User: The target is a DsrE/DsrF-like family protein from the Terrabacteria group.

Target sequence: MAKIAFWITAGPDQPLKALSGLRLAQRLRTTRDQKDVQVYLFGPGVGLTTDSNPQIQEVLKDLREAAVPVHACPANVKQLGLDEAAVLATGVALRPAGEVLLELVDQGYQVVGV

Starting minibinder: HLEEEGERSAAEAIEEVFRDMYREARELLEEANATGDEEAAFAAQEQAYELAYVREILLELRARRLA

This is the structural model for those sequences.
Amino acid sequence: MAKIAFWITAGPDQPLKALSGLRLAQRLRTTRDQKDVQVYLFGPGVGLTTDSNPQIQEVLKDLREAAVPVHACPANVKQLGLDEAAVLATGVALRPAGEVLLELVDQGYQVVGV
Amino acid sequence: HLEEEGERSAAEAIEEVFRDMYREARELLEEANATGDEEAAFAAQEQAYELAYVREILLELRARRLA
């Protein structure tokens, strides 16, 4: 079974690109029973967490309900001026990008940039 | 060789999802054409844009394997 991580840098200014990655992750988990799927939000992609677009918020909720891990870069939360409490309230965990990338490589994940 | 029976590539898994999404978009378009339903036509168009991004992901993954 493949191990797939979506490294998402597409932010709210590219909603169809961001949605394509998020929905792909969700569909892999929910329709194809792909167990080793996770999402990492980096750079502008961290802005997806608190964006008002209802389609983005719906798919983030679906990912949370499907138990797909969604992590985001804490440095980018600060750099983007986002409310950390609001980010955490979405169910997203904050983990440094370097740490997550090394773990993904060590665990044999195929990292897919979006 | 024992790992081959239980493993499939990321590209294969994503391709399965791509085919599902493509089928859904085709069905929405056929429904829109048959009924004149503008909402169904719009939904089919949005899914087609998402499919284009998924196709680019598949092309990249396949290129990694051929390199």

All structures and binding effects discussed here are computed predictions, not measurements.

The first step mutates the binder with I14L and M21L. What happens?

Advisor: Both sit on binder helix 2, where Ile14 rests against the target's Leu24 and Leu28, and Met21 against its Arg27. The variant ranks far worse, so the starting design remains the parent. No reliable complex emerges. Leucine is also hydrophobic, which suggests that shape matters at one or both positions.

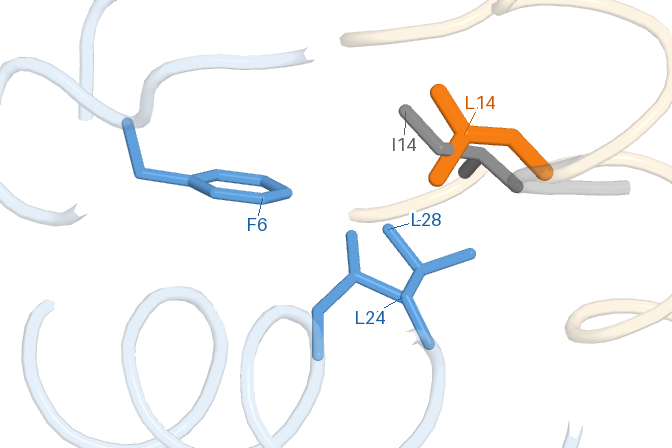
I14L near target Phe6, Leu24 and Leu28, with the old side chain gray, the new one orange and target residues blue. The close-ups each come from a single predicted structure, whose polar contacts are dashed; the description keeps to bonds found in a majority of the models.

User: What about A10I with E16M?

Advisor: On helix 2, Ala10 touches target Ile4 and Gln110, while Glu16 lies against target Arg32. Predicted binding is essentially unchanged, and the parent stays. Ile10 meets target Ala2, Ile4 and Gln34, and Met16 keeps the Arg32 contact. Extra packing appears elsewhere, including Ile57 against target Phe6, but brings no net gain.

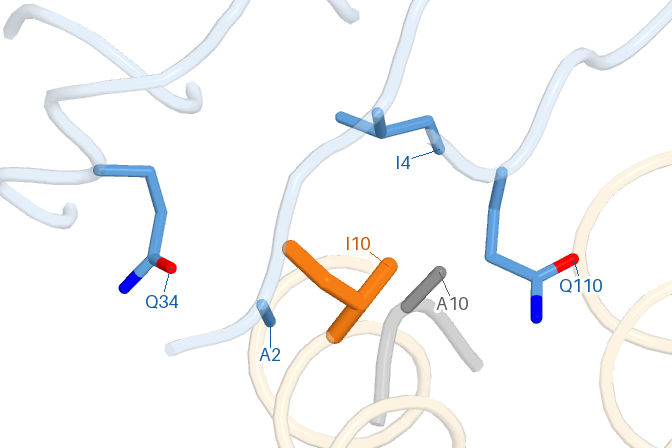
A10I with target Ala2, Ile4, Gln34 and Gln110.

User: And V17A alone?

Advisor: Val17, on helix 2, nestles among target Leu24, Arg27 and Leu28. The mutation is predicted to diminish binding and is dropped. Ala17 reaches only Leu28, so it is probably too small to fill this patch.

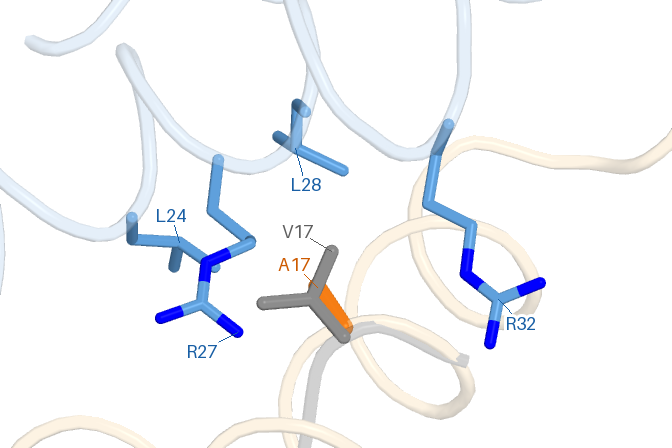
V17A with target Leu24, Arg27, Leu28 and Arg32.

User: How does M21K fare?

Advisor: Met21 lies along target Arg27. Lysine is strongly disfavored by the calculation, so methionine stays. The binder can no longer be placed with confidence, plausibly because a positive charge replaces a neutral packing partner beside the arginine.

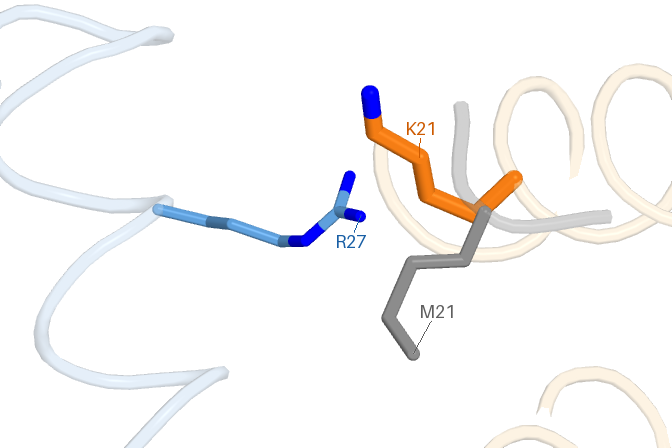
M21K overlaid on the parent's pose, beside target Arg27.

User: What do Q47R and I57M do?

Advisor: On helix 3, Gln47 only grazes target Arg27, and Ile57 contacts target Val112. The pair is predicted to improve binding and gives the new parent. Met57 spans target Ser20, Val112 and Val114, whereas Arg47 sits near the like charge of target Arg23. Methionine's longer reach seems the likelier benefit, though neither mutation is tested alone.

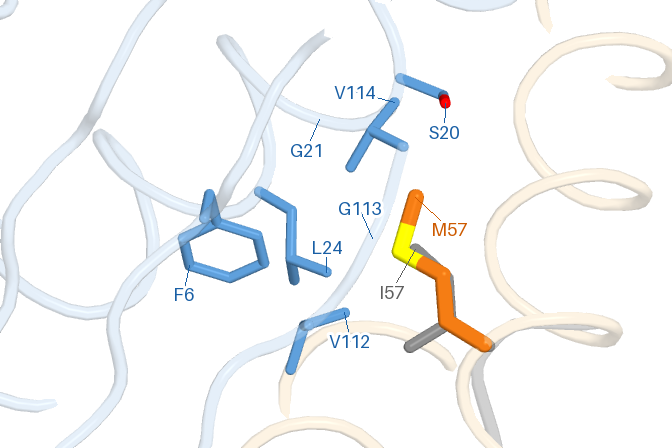
I57M among target residues including Ser20, Val112 and Val114.

User: What comes of E7Y with I14W?

Advisor: Glu7, on helix 1, has no lasting target contact, and Ile14 touches target Leu24. This variant is expected to be a much weaker binder and is discarded. It has no dependable bound arrangement. Tryptophan may be too bulky beside Leu24, although Tyr7 could contribute.

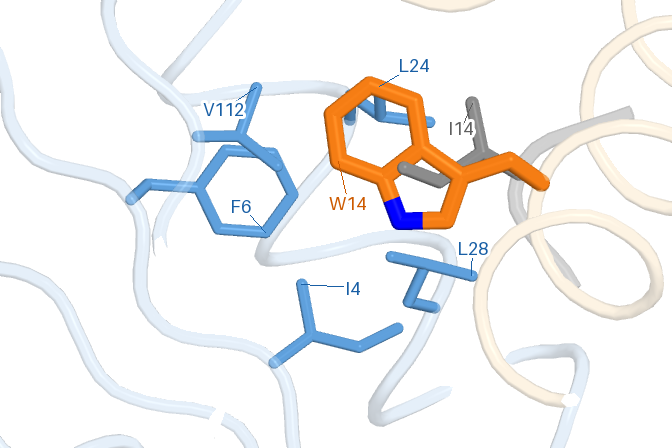
I14W with target Ile4, Phe6, Leu24, Leu28 and Val112.

User: The next step combines A10D, E24N and E46Q. What is the result?

Advisor: Ala10 sits against target Ile4 and Gln110, Glu24 on helix 2 forms a salt bridge with target Arg27, and Glu46 on helix 3 touches target Leu16. Together the mutations are predicted to impair binding severely, and none is kept. No convincing complex forms. A charge beside the nonpolar Ile4 and the loss of the salt bridge are both possible causes.

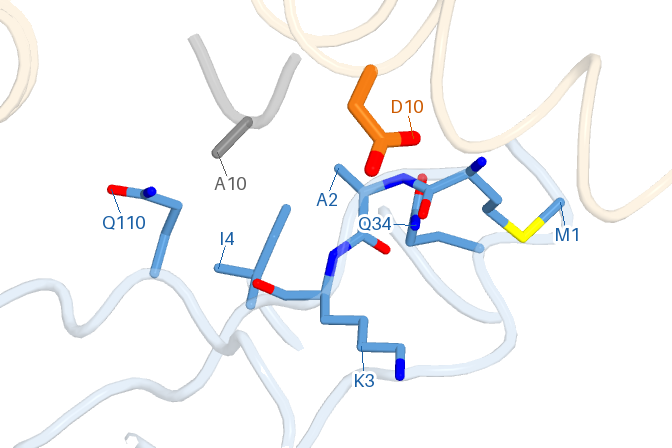
A10D overlaid on the parent's pose, near target residues including Ile4 and Gln110.

User: What about R26Q?

Advisor: Arg26 is on helix 2 and makes no consistent contact with the target. The mutation is favored by the calculation and joins the parent. Gln26 makes none either, so contacts do not explain the gain. Removing a positive charge might suit this arginine-rich site from a distance.

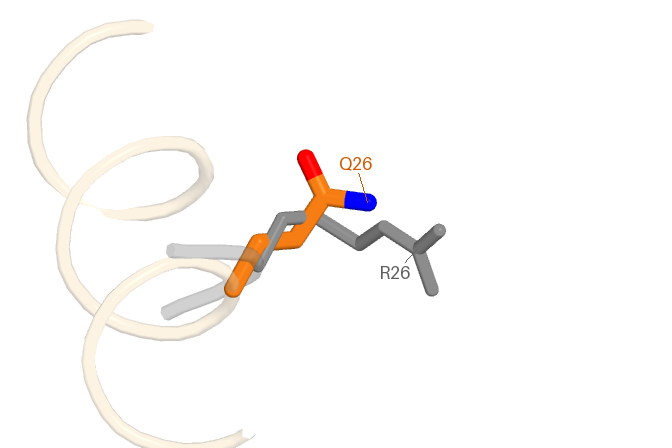
R26Q, with no target residue close enough to draw.

User: And E3R, E7R and V54I together?

Advisor: Near the binder's N-terminus, Glu3 brushes target Gln110 and Glu7 now rests against it. Val54, on helix 3, contacts target Leu24. The combination is predicted to boost binding, and all three carry forward. Neither arginine holds a target contact, while Ile54 stays against Leu24. Its extra carbon may fill the space better, but the credit cannot be assigned to one mutation.

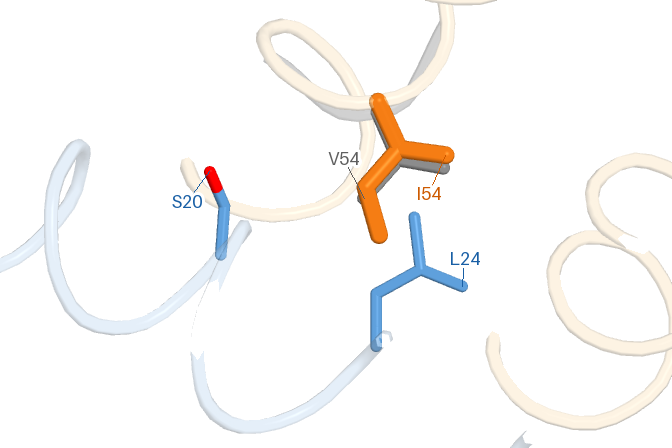
V54I with target Ser20 and Leu24.

User: How do M21F, E50S and L61Q compare with that parent?

Advisor: Met21 now only skims target Arg27. On helix 3, Glu50 lies against target Leu16, Ser20 and Arg23, forming a salt bridge with the arginine, and Leu61 touches target Val112. The variant ranks far worse and is set aside. Its placement is uncertain. Serine would give up the salt bridge, glutamine is more polar than leucine, and a rigid ring may fit poorly at position 21.

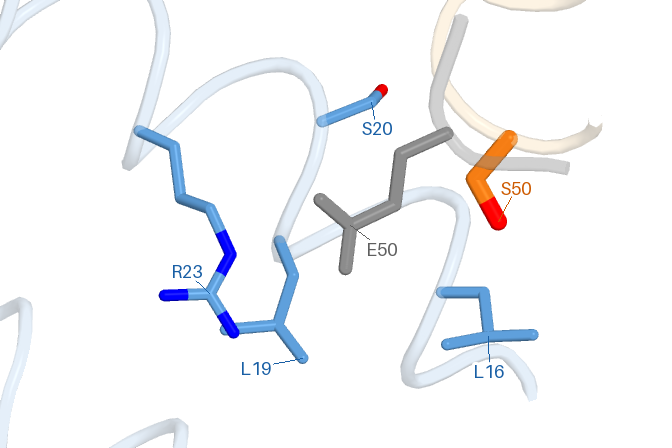
E50S overlaid on the parent's pose, with target Leu16, Leu19, Ser20 and Arg23.

User: What about E46I, E50V and Y53F?

Advisor: Glu46 touches target Leu16, Glu50 pairs with target Arg23, and Tyr53, also on helix 3, covers target Leu16, Lys17 and Ser20. The calculation strongly disfavors this set, leaving the parent unchanged. No trustworthy binding mode appears. Each mutation removes a polar group, suggesting that this patch needs more than hydrophobic surface, perhaps especially a partner for Arg23.

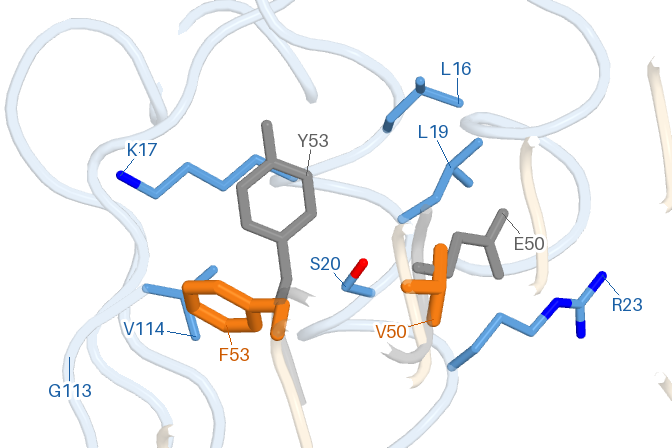
E50V and Y53F near target residues including Leu16, Lys17, Ser20 and Arg23.

User: What happens with Y49W and M57Q?

Advisor: Tyr49, on helix 3, leans on target Leu16, and Met57 reaches target Ser20, Val112 and Val114. The pair is predicted to diminish binding sharply and is not retained. The interface cannot be modelled reliably. A polar amide may suit the valines poorly, or tryptophan may crowd Leu16.

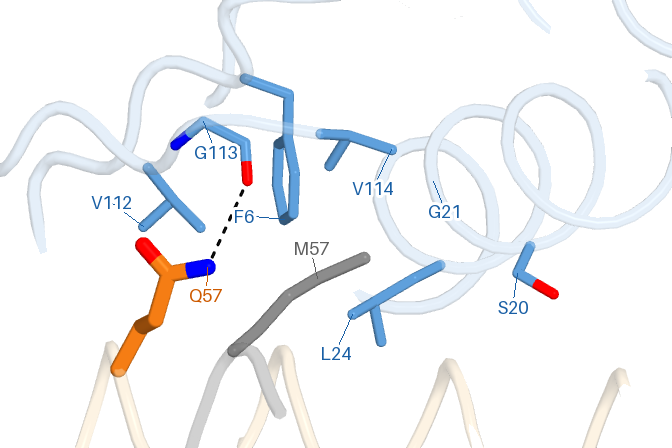
M57Q among target residues including Phe6, Ser20, Val112 and Val114.

User: And E46Q with L61D?

Advisor: Glu46 contacts target Leu16, and Leu61 contacts target Val112. A much weaker binder is expected, so the parent stands. There is no credible complex to inspect. Aspartate would put a charge against a hydrophobic side chain, but E46Q also appears in an earlier losing step and may share the blame.

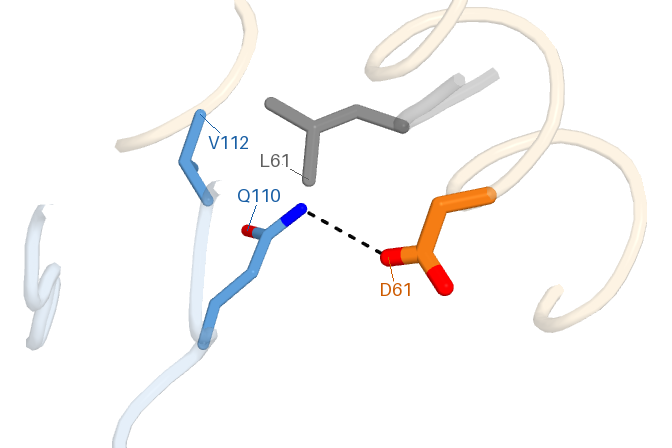
L61D with target Gln110 and Val112.

User: How about G6N, Y53E and L61H?

Advisor: Gly6, on helix 1, has no stable target partner. Tyr53 lies over target Leu16, Lys17 and Ser20, and Leu61 meets target Val112. These mutations are predicted to impair binding greatly and are dropped. The binder finds no clear position, possibly because it loses aromatic and aliphatic packing along helix 3. An effect of Asn6 cannot be excluded.

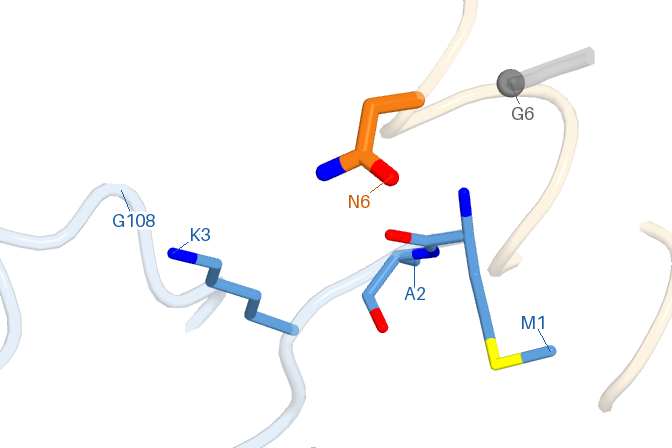
G6N overlaid on the parent's pose, near target Met1, Ala2, Lys3 and Gly108.

User: What do I14V, E16N and E50D give?

Advisor: Ile14 touches target Leu24, Glu16 has only a glancing contact with target Arg32, and Glu50 bridges to target Arg23 while resting on Leu16 and Ser20. The variant ranks far worse, and the parent is kept. No bound structure is well supported. Aspartate retains the charge at position 50 but may be too short to do the same job, though the other mutations could matter too.

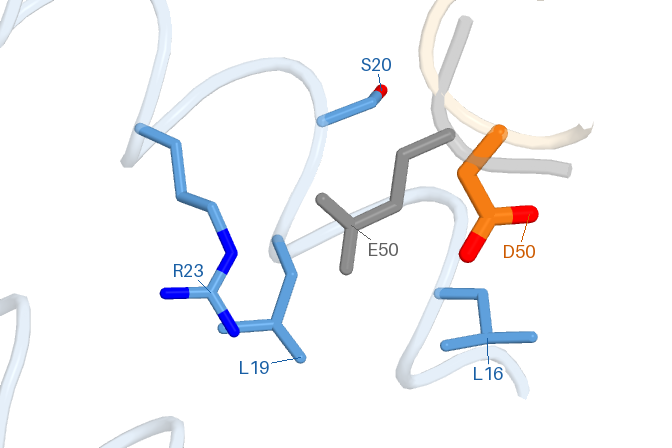
E50D overlaid on the parent's pose, with target Leu16, Leu19, Ser20 and Arg23.

User: And I14V with E24D?

Advisor: Ile14 sits against target Leu24, and the binder's Glu24 pairs with target Arg27. This variant is expected to be a stronger binder and becomes the parent. Val14 and Asp24 preserve those interactions. Met21 settles against Arg27 again, and Glu46 and Arg47 gain hydrogen bonds to target Gln55. The shorter side chains may let the binder seat differently. Valine's acceptance here also points toward E16N or E50D as the trouble in the previous step.

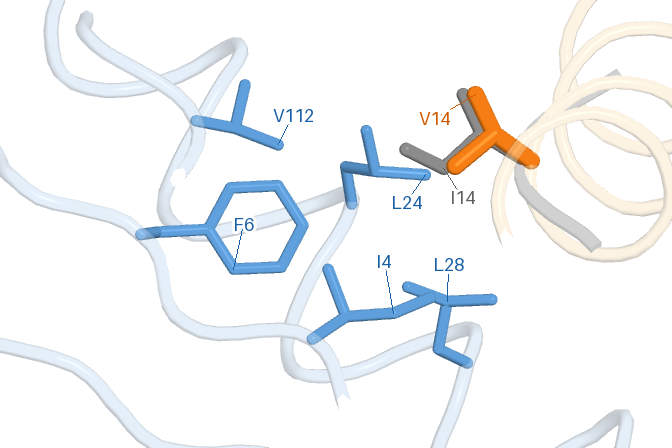
I14V with target Ile4, Phe6, Leu24, Leu28 and Val112.

User: What about E38P and R65E?

Advisor: Glu38 and Arg65 lie at opposite ends of helix 3, neither in steady contact with the target. The variant ranks about the same and is not adopted. Pro38 and Glu65 also stay out of the interface, which may explain the indifference, although Arg47 loses its hydrogen bond to target Gln55.

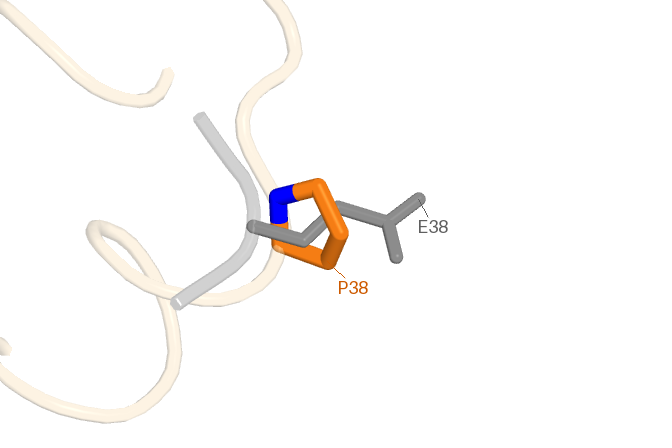
E38P, with no target residue near enough to show.

User: Which design is best overall?

Advisor: The best carries E3R, E7R, I14V, E24D, R26Q, Q47R, V54I and I57M. It ranks far better than the start, and its interface is predicted with confidence.

Final sequence: HLREEGRRSAAEAVEEVFRDMYRDAQELLEEANATGDEEAAFAAQERAYELAYIREMLLELRARRLA

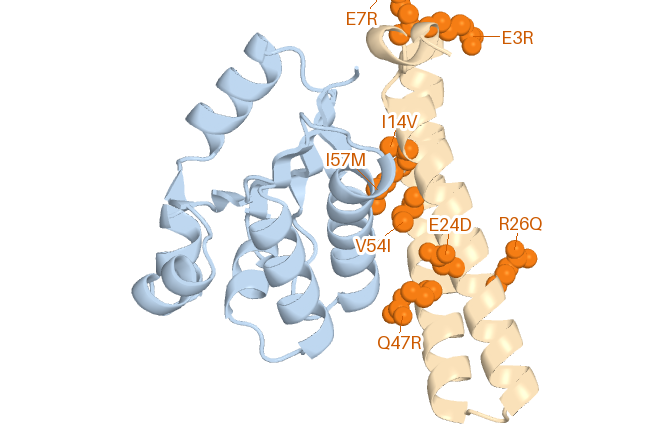
The final complex, with the target pale blue, the binder pale orange and side chains that differ from the start as orange spheres.

User: What does this target want from a binder?

Advisor: The predictions favor hydrophobic packing from helices 2 and 3, bordered by acids. The binder's Val14, Val17 and Ile54 gather branched side chains around target Leu24. Met57 and Leu61 cover target Val112, Tyr49 and Tyr53 lay aromatic rings on target Leu16, and Met21 offers a flexible, neutral chain to target Arg27. Position 10 accepts alanine or isoleucine beside target Ile4.

The target's arginines take acidic partners: binder Glu50 for Arg23, Asp24 for Arg27, and Asp20 and the more replaceable Glu16 for Arg32. Binder Arg64 hydrogen bonds to target Gln110 and the Val111 backbone, while Glu46 and Arg47 engage target Gln55.

Single mutations argue against alanine at binder position 17 and lysine at 21. With less certainty, because the mutations come in groups, the predictions also disfavor leucine or tryptophan at 14, aspartate at 10, replacing Glu46, Tyr49, Glu50 or Tyr53, and polar side chains at 57 or 61.